Scientist: The target is DnaJ, a bacterial co-chaperone, and the binder is an antibody Fv. Both are numbered straight along each chain.
Target sequence: MGKYEEITKARKVLGLKEVATLQDIKNRYRELLKEWHPDLSNDNKEIRREKTVEIISAYRALMDYCEQYRFSFSKEEVEKYISPEEMWAKRFGRDPIWGNYSDDEQDEGI
Starting design, heavy-chain then light-chain: VH: EVQLVESGGGLVQPGGSLRLSCAASGFNLSNGIIHWVRQAPGKGLEWVAAINAELGFTYYADSVKGRFTISADTSKNTAYLQMNSLRAEDTAVYYCSREPLITGSDVWGQGTLVTVSS VL: DIQMTQSPSSLSASVGDRVTITCRASQDISKWLAWYQQKPGKAPKLLIYSATTLQSGVPSRFSGSRSGTDFTLTISSLQPEDFATYYCQQLADFYGTFGQGTKVEIK

Co-folded model of the target and the binder:
């Protein structure tokens, strides 16, 4: 099984969309472990244990993927995550509606 | 340094109770799974109970279910094993261990002896 | 319940020997198996996790392998400090079942 198929199977077991935060992964894990805890019913304990195995395996696969992920700290990547306020200041803080220039870029002309 | 230290073992009569403690230092107890594992004299390792302290879920071996309760106090960074209705076959050295998500049990305490005898 | 069948229960070997210990899981556990070494009076020590990954600080003469539900610990050239009892543990669920152990003794 290829890496993509492994991760996709794990994602679907946890019921996650194709993008998710670490907290999303942990929340789904918590919800599923609660739902399928083997001690909730003696009548289907083995089925619940098998489900628990599946849930844990999926969580491990996704967390391993996240731990090995190589984050980019480039300016381009980091700037995807600036707040609307920061984006607004960066875009318009030097010019306008009536923003200010504060450094070497004074020479751009009007 | 990362450590686990068990305490609370001793001699107790059948039907009695005992509470073991597992104090963690150098890491947060909520990061991973804490296990209790026991070893009867001259015998192999037997898994007893586990707690996911972050999520509050607990799991027990069938041999101790209903008699033992695992818990955690994250403010004291300590896990506990409350052992009730003790039997002679519960006599063992009790270890606690930490399992990070994908590493296996990488930190173990040195164990605490529980002897159940008339 | 996931049962781990470990063999042999004991073996005798000389320094320099290749030693092989096996565990069989009663069902598929993927790669979620750990190997431990335990010396008398001491807590177990993690050697290998995820079936094949060496724990930090463990000598390279230790290796693990997996074929389906069969798992193997190999010591390529036995050293005096390797005489101990070895355990496998499944970690596919939170019920962490151990094998029965293998005692490795000096011939």
């Amino acid at each position: 099984m290829g890496k993509y198929e492994e991760i996709t199977k794990a994602r679907k077991v946890l019921g996650l969309k194709e993008v998710a935060t670490l907290q999303d992964i942990k929340n789904r894990y918590r919800e599923l472990l609660k739902e399928w805890h083997p001690d909730l019913s003696n009548d289907n304990k083995e089925i619940r244990r098998e489900k628990t195995v599946e849930i844990i395996s999926a969580y491990r696969a996704l967390m391993d993927y996240c731990e090995q992920y190589r984050f980019s700290f480039s300016k381009e990547e980091v700037e995807k995550y600036i707040s609307p306020e920061e984006m607004w200041a960066k875009r318009f803080g030097r010019d306008p509606i009536w923003g200010n220039y504060s450094d070497d870029e004074q020479d751009e002309g009007i | 340094e990362v450590q686990l230290v068990e305490s609370g073992g001793g001699l107790v009569q059948p039907g009695g109770s005992l509470r073991l403690s597992c104090a963690a230092s150098g890491f947060n107890l909520s990061n991973g799974i804490i296990h209790w594992v026991r070893q009867a004299p001259g015998k192999g390792l037997e898994w007893v109970a586990a707690i996911n302290a972050e999520l509050g879920f607990t799991y027990y071996a069938d041999s101790v279910k209903g008699r033992f309760t695992i818990s955690a106090d994250t403010s004291k960074n300590t896990a506990y094993l409350q052992m009730n209705s003790l039997r002679a076959e519960d006599t063992a050295v009790y270890y606690c261990s930490r399992e990070p998500l994908i590493t296996g049990s990488d930190v173990w305490g040195q164990g605490t002896l529980v002897t159940v005898s008339s | 319940d996931i049962q781990m069948t470990q063999s042999p229960s004991s073996l005798s070997a000389s320094v320099g020997d290749r030693v092989t210990i096996t565990c069989r899981a009663s069902q598929d556990i993927s790669k979620w198996l750990a190997w431990y070494q335990q010396k008398p009076g001491k807590a177990p020590k993690l050697l290998i996790y995820s079936a094949t990954t060496l724990q930090s600080g463990v000598p390279s003469r230790f290796s693990g392998s997996r074929s389906g539900t069969d798992f193997t610990l190999t010591i390529s050239s036995l050293q005096p400090e390797d005489f101990a009892t070895y355990y496998c543990q499944q970690l596919a669920d939170f019920y962490g079942t151990f094998g029965q152990g293998t005692k490795v003794e000096i011939k």
How does it sit?

Colleague: Across the target's helices and the loop holding H37, P38 and D39, the HPD motif that J-domains use to stimulate their Hsp70 partners. The poses and the verdicts alike are computer predictions; nothing here has been measured. Heavy-chain L55 and F57 pack around the target's Y29, R30, L33 and K34, while heavy-chain T58 and Y59 meet H37. In the third heavy-chain loop, E99 forms a salt bridge with the target's R60, and L101 packs on Y59, R60 and M63 while its backbone hydrogen-bonds to R60. From the light-chain, W32 packs on R60, L91 gives R60 a backbone hydrogen bond, D93 packs on V53, F94 fills in against L33 and I56, and Y95 covers P38 and R49. This is the working design to begin with.

Scientist: Is complex formation favoured or disfavoured by heavy-chain L55->W/L101->V with light-chain A92->M?

Colleague: Neither; predicted formation is about the same, so the working design stays. W55 keeps the target's Y29 and R30 and adds K26. V101 loses the packing on R60 but keeps Y59, M63 and the backbone bond. M92 now packs on V53 and S57, though light-chain Y95 lets go of P38. Small gains and losses may simply cancel.

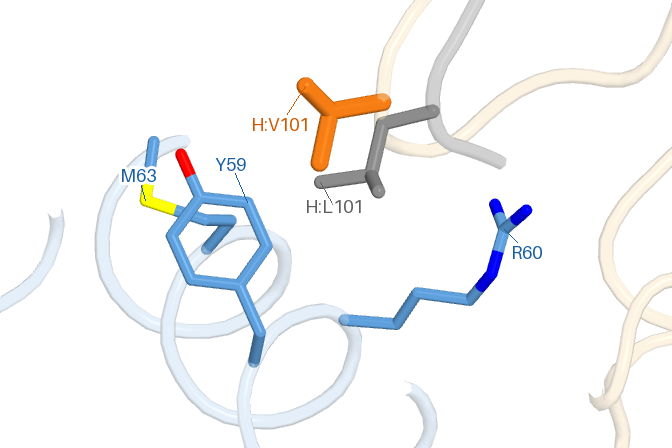
Close-up of heavy-chain L101->V, with the old side chain gray, the new one orange and the target's Y59, R60 and M63 blue. In every panel, a dashed line is a polar contact in that particular model; the text follows the consensus of the predictions, so the two can differ.

Scientist: Is light-chain W32->Y a better binder than the working design?

Colleague: No, it's predicted to be a poorer one, and it is not carried forward. W32 packs on the target's R60; with Y32 the model offers no pose worth trusting, so there are no new contacts to compare. Tyrosine is also aromatic but smaller, so it may cover R60 less well. This swap stands alone, so the drop belongs to it.

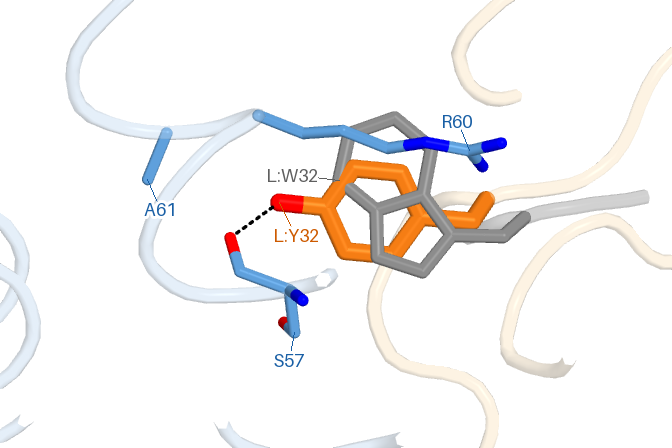
Close-up of light-chain W32->Y, with the target's S57, R60 and A61.

Scientist: Is binding enhanced by heavy-chain Y59->R/L101->Y with light-chain F94->L?

Colleague: No, it is strongly diminished by prediction, and the working design stays. Y59 had packed on the target's H37, L101 on Y59, R60 and M63, and F94 on L33 and I56. None of those contacts can be relied on in the variant. R59 adds positive charge beside a target surface already rich in lysine and arginine, which may hurt, but three swaps came together and the blame can't be divided.

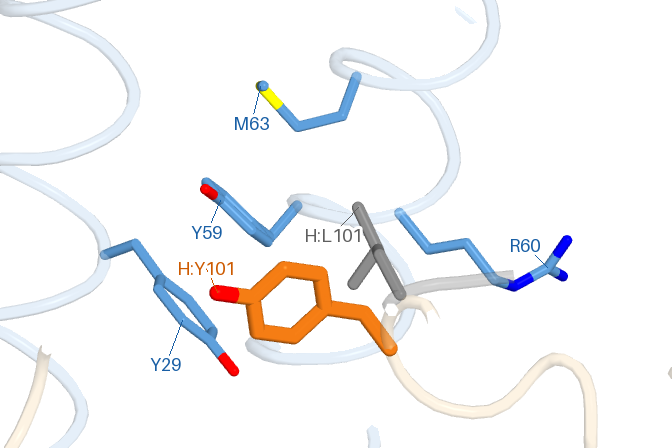
Close-up of heavy-chain L101->Y, with the target's Y29, Y59, R60 and M63.

Scientist: Is predicted binding higher or lower after heavy-chain Y59->F/L101->K with light-chain F94->D?

Colleague: Much lower, and the design is dropped. The same three positions change, and again the model can't place the complex with confidence. K101 would put a positive charge where leucine packs against the target's R60, so repulsion is a plausible part of the trouble. The shares of F59 and D94 remain unknown.

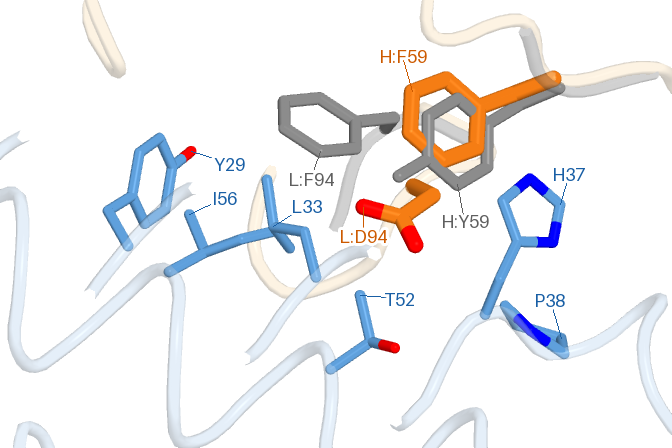
Close-up of light-chain F94->D and heavy-chain Y59->F, laid onto the earlier design's pose, with the target's Y29, L33, H37, P38, T52 and I56.

Scientist: If light-chain F94->G were adopted, would it be worth keeping?

Colleague: Not especially; predicted binding barely changes, and the working design stays. That is surprising, because G94 has no side chain to fill the space against the target's L33 and I56 and only grazes I56. Heavy-chain L55 also loses R30, and heavy-chain D62 loses its salt bridge with K45. In return, heavy-chain I102 packs on M63 and light-chain W32 on S57, which may make up the difference.

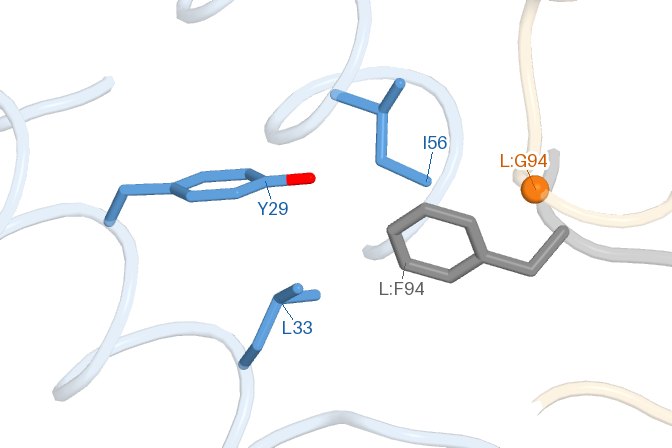
Close-up of light-chain F94->G, with the target's Y29, L33 and I56.

Scientist: Stronger or weaker: heavy-chain E54->W/L101->Y with light-chain L91->T?

Colleague: Far weaker, by prediction, so it goes no further. E54 had only brushed the target's K26, whereas L101 and L91 both gave R60 backbone hydrogen bonds. No reliable pose shows what replaces them. Y101 now appears in two failed combinations, which casts suspicion on it without proving anything. W54 also gives up a negative charge near K26.

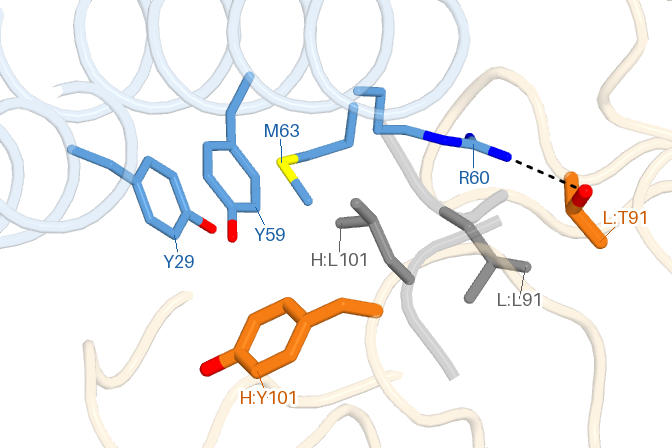
Close-up of heavy-chain L101->Y and light-chain L91->T, with the target's Y29, Y59, R60 and M63.

Scientist: Does heavy-chain L101->T, on its own, favour or disfavour the complex?

Colleague: Neither; the prediction is level, and the working design stays. T101 is smaller and more polar than leucine and loses the packing on the target's R60, but it still packs on Y59 and M63 and keeps the backbone bond to R60. Nearby, heavy-chain F57 trades R30 for H37, and light-chain W32 gains S57. The retained contacts probably explain why so little changes.

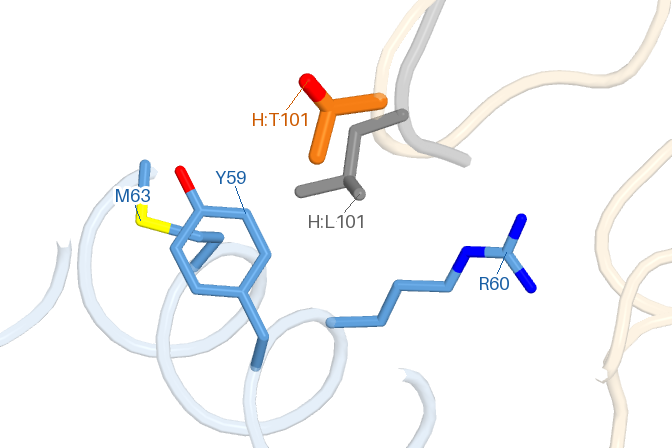
Close-up of heavy-chain L101->T, with the target's Y59, R60 and M63.

Scientist: Is heavy-chain Y59->E/L101->F with light-chain F94->Y a better binder than the working design?

Colleague: No, they're on par in the prediction, so nothing is carried forward. E59 still packs on the target's H37 and adds a hydrogen bond to it. F101 keeps only the backbone bond to R60, and Y94 holds L33 and I56 just as phenylalanine did. Light-chain K31 gains a salt bridge with D64, and W32 gains S57 and A61. Against that, heavy-chain L55 loses R30, T58 its backbone bond to H37, and D62 its salt bridge with K45. The two sides look roughly balanced.

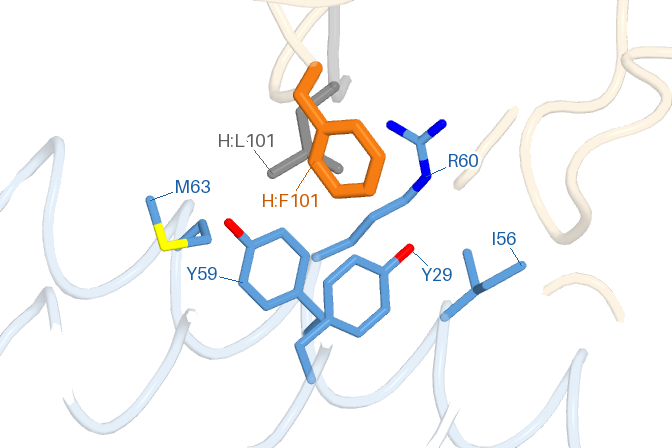
Close-up of heavy-chain L101->F, with the target's Y29, I56, Y59, R60 and M63.

Scientist: Is binding enhanced by light-chain L91->N/D93->N?

Colleague: Yes, it is predicted to be enhanced, and both swaps enter the working design. The contacts don't say why: N91 makes the same backbone hydrogen bond to the target's R60 that L91 did, and N93 packs on V53 as D93 did. Nor can the gain be assigned to one swap or the other.

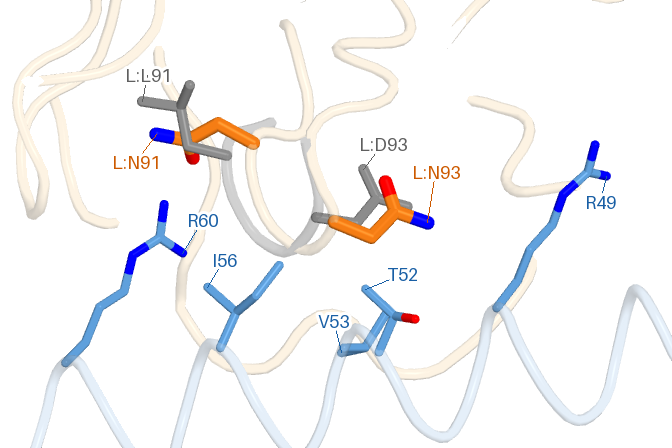
Close-up of light-chain D93->N and L91->N, with the target's R49, T52, V53, I56 and R60.

Scientist: On that new background, is binding higher or lower after heavy-chain Y59->F/L101->R with light-chain S30->E?

Colleague: Much lower in the prediction; the working design stays. No dependable pose comes out. R101, like K101 earlier, would set a positive charge against the target's R60, a likely source of repulsion. F59 has now been present in two failures, each time beside a charged residue at 101, so its own effect is hidden. S30 had only grazed S57.

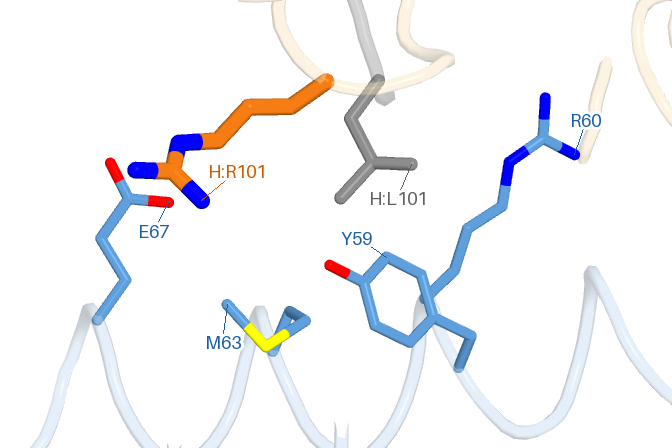
Close-up of heavy-chain L101->R, with the target's Y59, R60, M63 and E67.

Scientist: Would light-chain Y95->E be worth keeping?

Colleague: Yes, binding is predicted to improve, and E95 joins the working design. Y95 was packing on the target's P38; E95 instead forms a salt bridge with R49, and heavy-chain Y59 takes up P38. Heavy-chain D62 loses its own salt bridge with R49, and light-chain N93 its packing on V53. Opposite charges meeting at R49 probably help, and as a single swap it earns the credit itself.

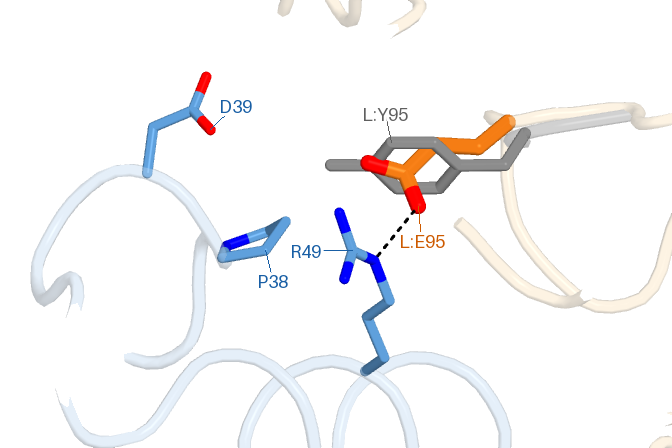
Close-up of light-chain Y95->E, with the target's P38, D39 and R49.

Scientist: Stronger or weaker: heavy-chain L55->H with light-chain A92->I?

Colleague: Much weaker, as predicted, so the working design is unchanged. L55 packs on the target's Y29 and R30, and A92 on V53, but the variant has no trustworthy pose. Histidine is more polar than leucine and may suit that packing role poorly. I92 could equally be at fault.

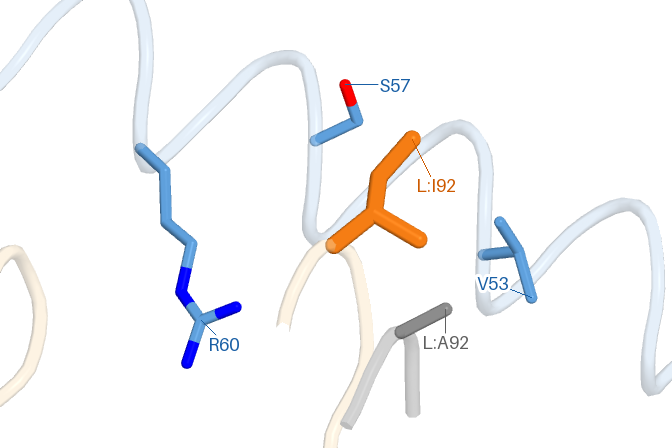
Close-up of light-chain A92->I, with the target's V53, S57 and R60.

Scientist: Is the complex favoured by heavy-chain F57->D/I102->F with light-chain S30->N?

Colleague: Strongly disfavoured, according to the model, and the working design stays. F57 spreads over the target's R30, L33 and K34, and I102 packs on R60; neither contact can be traced in the variant. D57 is much smaller and not aromatic, so it probably can't cover that surface, even with positive charges nearby. The other two swaps still cloud the verdict.

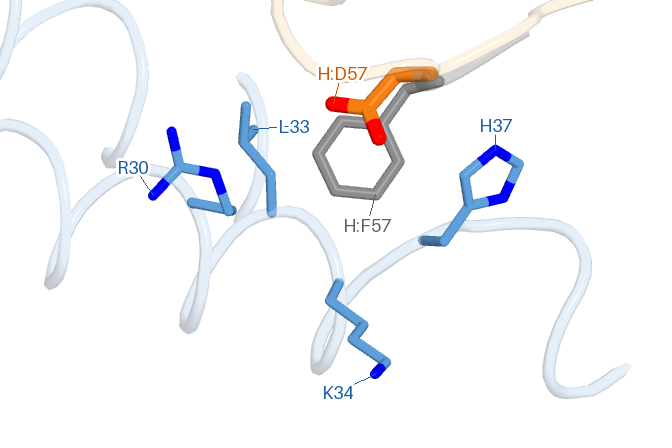
Close-up of heavy-chain F57->D, laid onto the earlier design's pose, with the target's R30, L33, K34 and H37.

Scientist: Is heavy-chain N52->D/L55->F with light-chain S30->Y a better binder than the working design?

Colleague: Yes, it's the better binder by prediction, and all three swaps are kept. F55 holds the target's Y29 and R30 and reaches K26 and Y59 as well. Y30 packs on V53 and S57, where serine only grazed S57. Heavy-chain E54 gains a salt bridge with K26, while D52 touches nothing steadily. Larger aromatic surfaces plausibly help, but the three swaps share the credit.

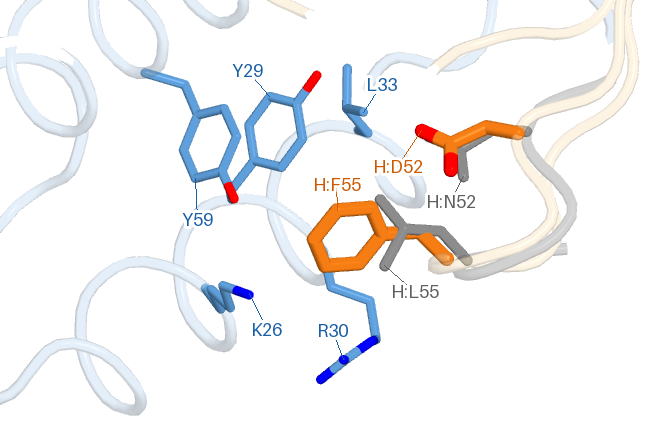
Close-up of heavy-chain L55->F and N52->D, with the target's K26, Y29, R30, L33 and Y59.

Scientist: Is binding enhanced by heavy-chain L101->P/G104->T?

Colleague: No, it is predicted to be greatly diminished, and the swaps are left out. P101 only skims the target's R60, losing the packing on Y59 and M63 and the backbone hydrogen bond. Heavy-chain I102 picks up D64, which evidently isn't enough. Losing that backbone bond may matter most, since V101, T101 and F101 all kept it and held level. T104 has no steady contact, but its effect isn't separated.

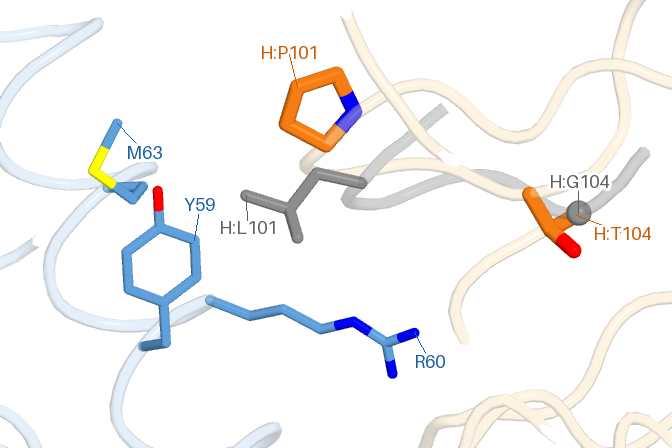
Close-up of heavy-chain L101->P and G104->T, with the target's Y59, R60 and M63.

Scientist: So which design finishes best?

Colleague: The one carrying heavy-chain N52->D/L55->F and light-chain S30->Y/L91->N/D93->N/Y95->E. It is predicted to bind far better than the start, with moderate confidence in its interface.
Final design, heavy-chain then light-chain: VH: EVQLVESGGGLVQPGGSLRLSCAASGFNLSNGIIHWVRQAPGKGLEWVAAIDAEFGFTYYADSVKGRFTISADTSKNTAYLQMNSLRAEDTAVYYCSREPLITGSDVWGQGTLVTVSS VL: DIQMTQSPSSLSASVGDRVTITCRASQDIYKWLAWYQQKPGKAPKLLIYSATTLQSGVPSRFSGSRSGTDFTLTISSLQPEDFATYYCQQNANFEGTFGQGTKVEIK

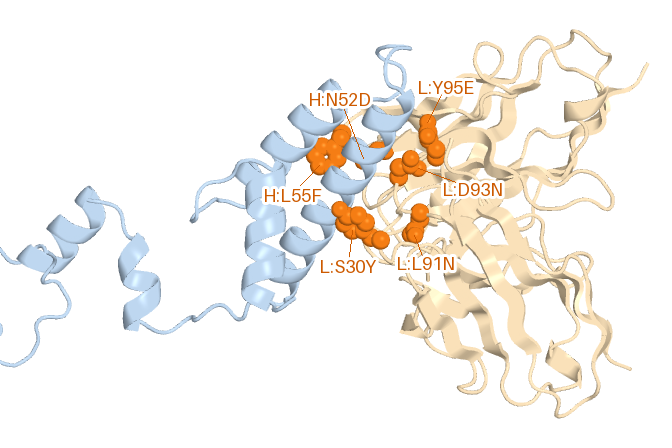
The whole final complex, target pale blue and binder pale orange, with the side chains that differ from the start as orange spheres.

Scientist: What does this target want from a binder?

Colleague: The predictions favour broad aromatic or greasy side chains over the helices, with negative charge placed to meet the lysines and arginines. At heavy-chain 55, phenylalanine sits in the best design and tryptophan holds level, while histidine appears only in a failure. Heavy-chain F57 looks worth keeping, and light-chain W32 more firmly so, since its loss was tested alone.

For charge, light-chain E95 opposite the target's R49 is the clearest gain. Heavy-chain E99 with R60 and E54 with K26 follow the same logic, though neither was isolated.

Heavy-chain 101 wants a neutral side chain that preserves the backbone bond to R60: leucine, valine and threonine serve, and phenylalanine is tolerated in company. Lysine, arginine, tyrosine and proline are best avoided there, though each was tried only alongside other swaps. At heavy-chain 59, tyrosine is the safe choice and glutamate passes in one combination; arginine and phenylalanine appear only in failures.

Light-chain 94 is more forgiving than its contacts suggest, since glycine alone costs little. Light-chain 30 does well as tyrosine, and 91 and 93 as asparagines, but those gains came in groups, and the asparagines' benefit remains unexplained.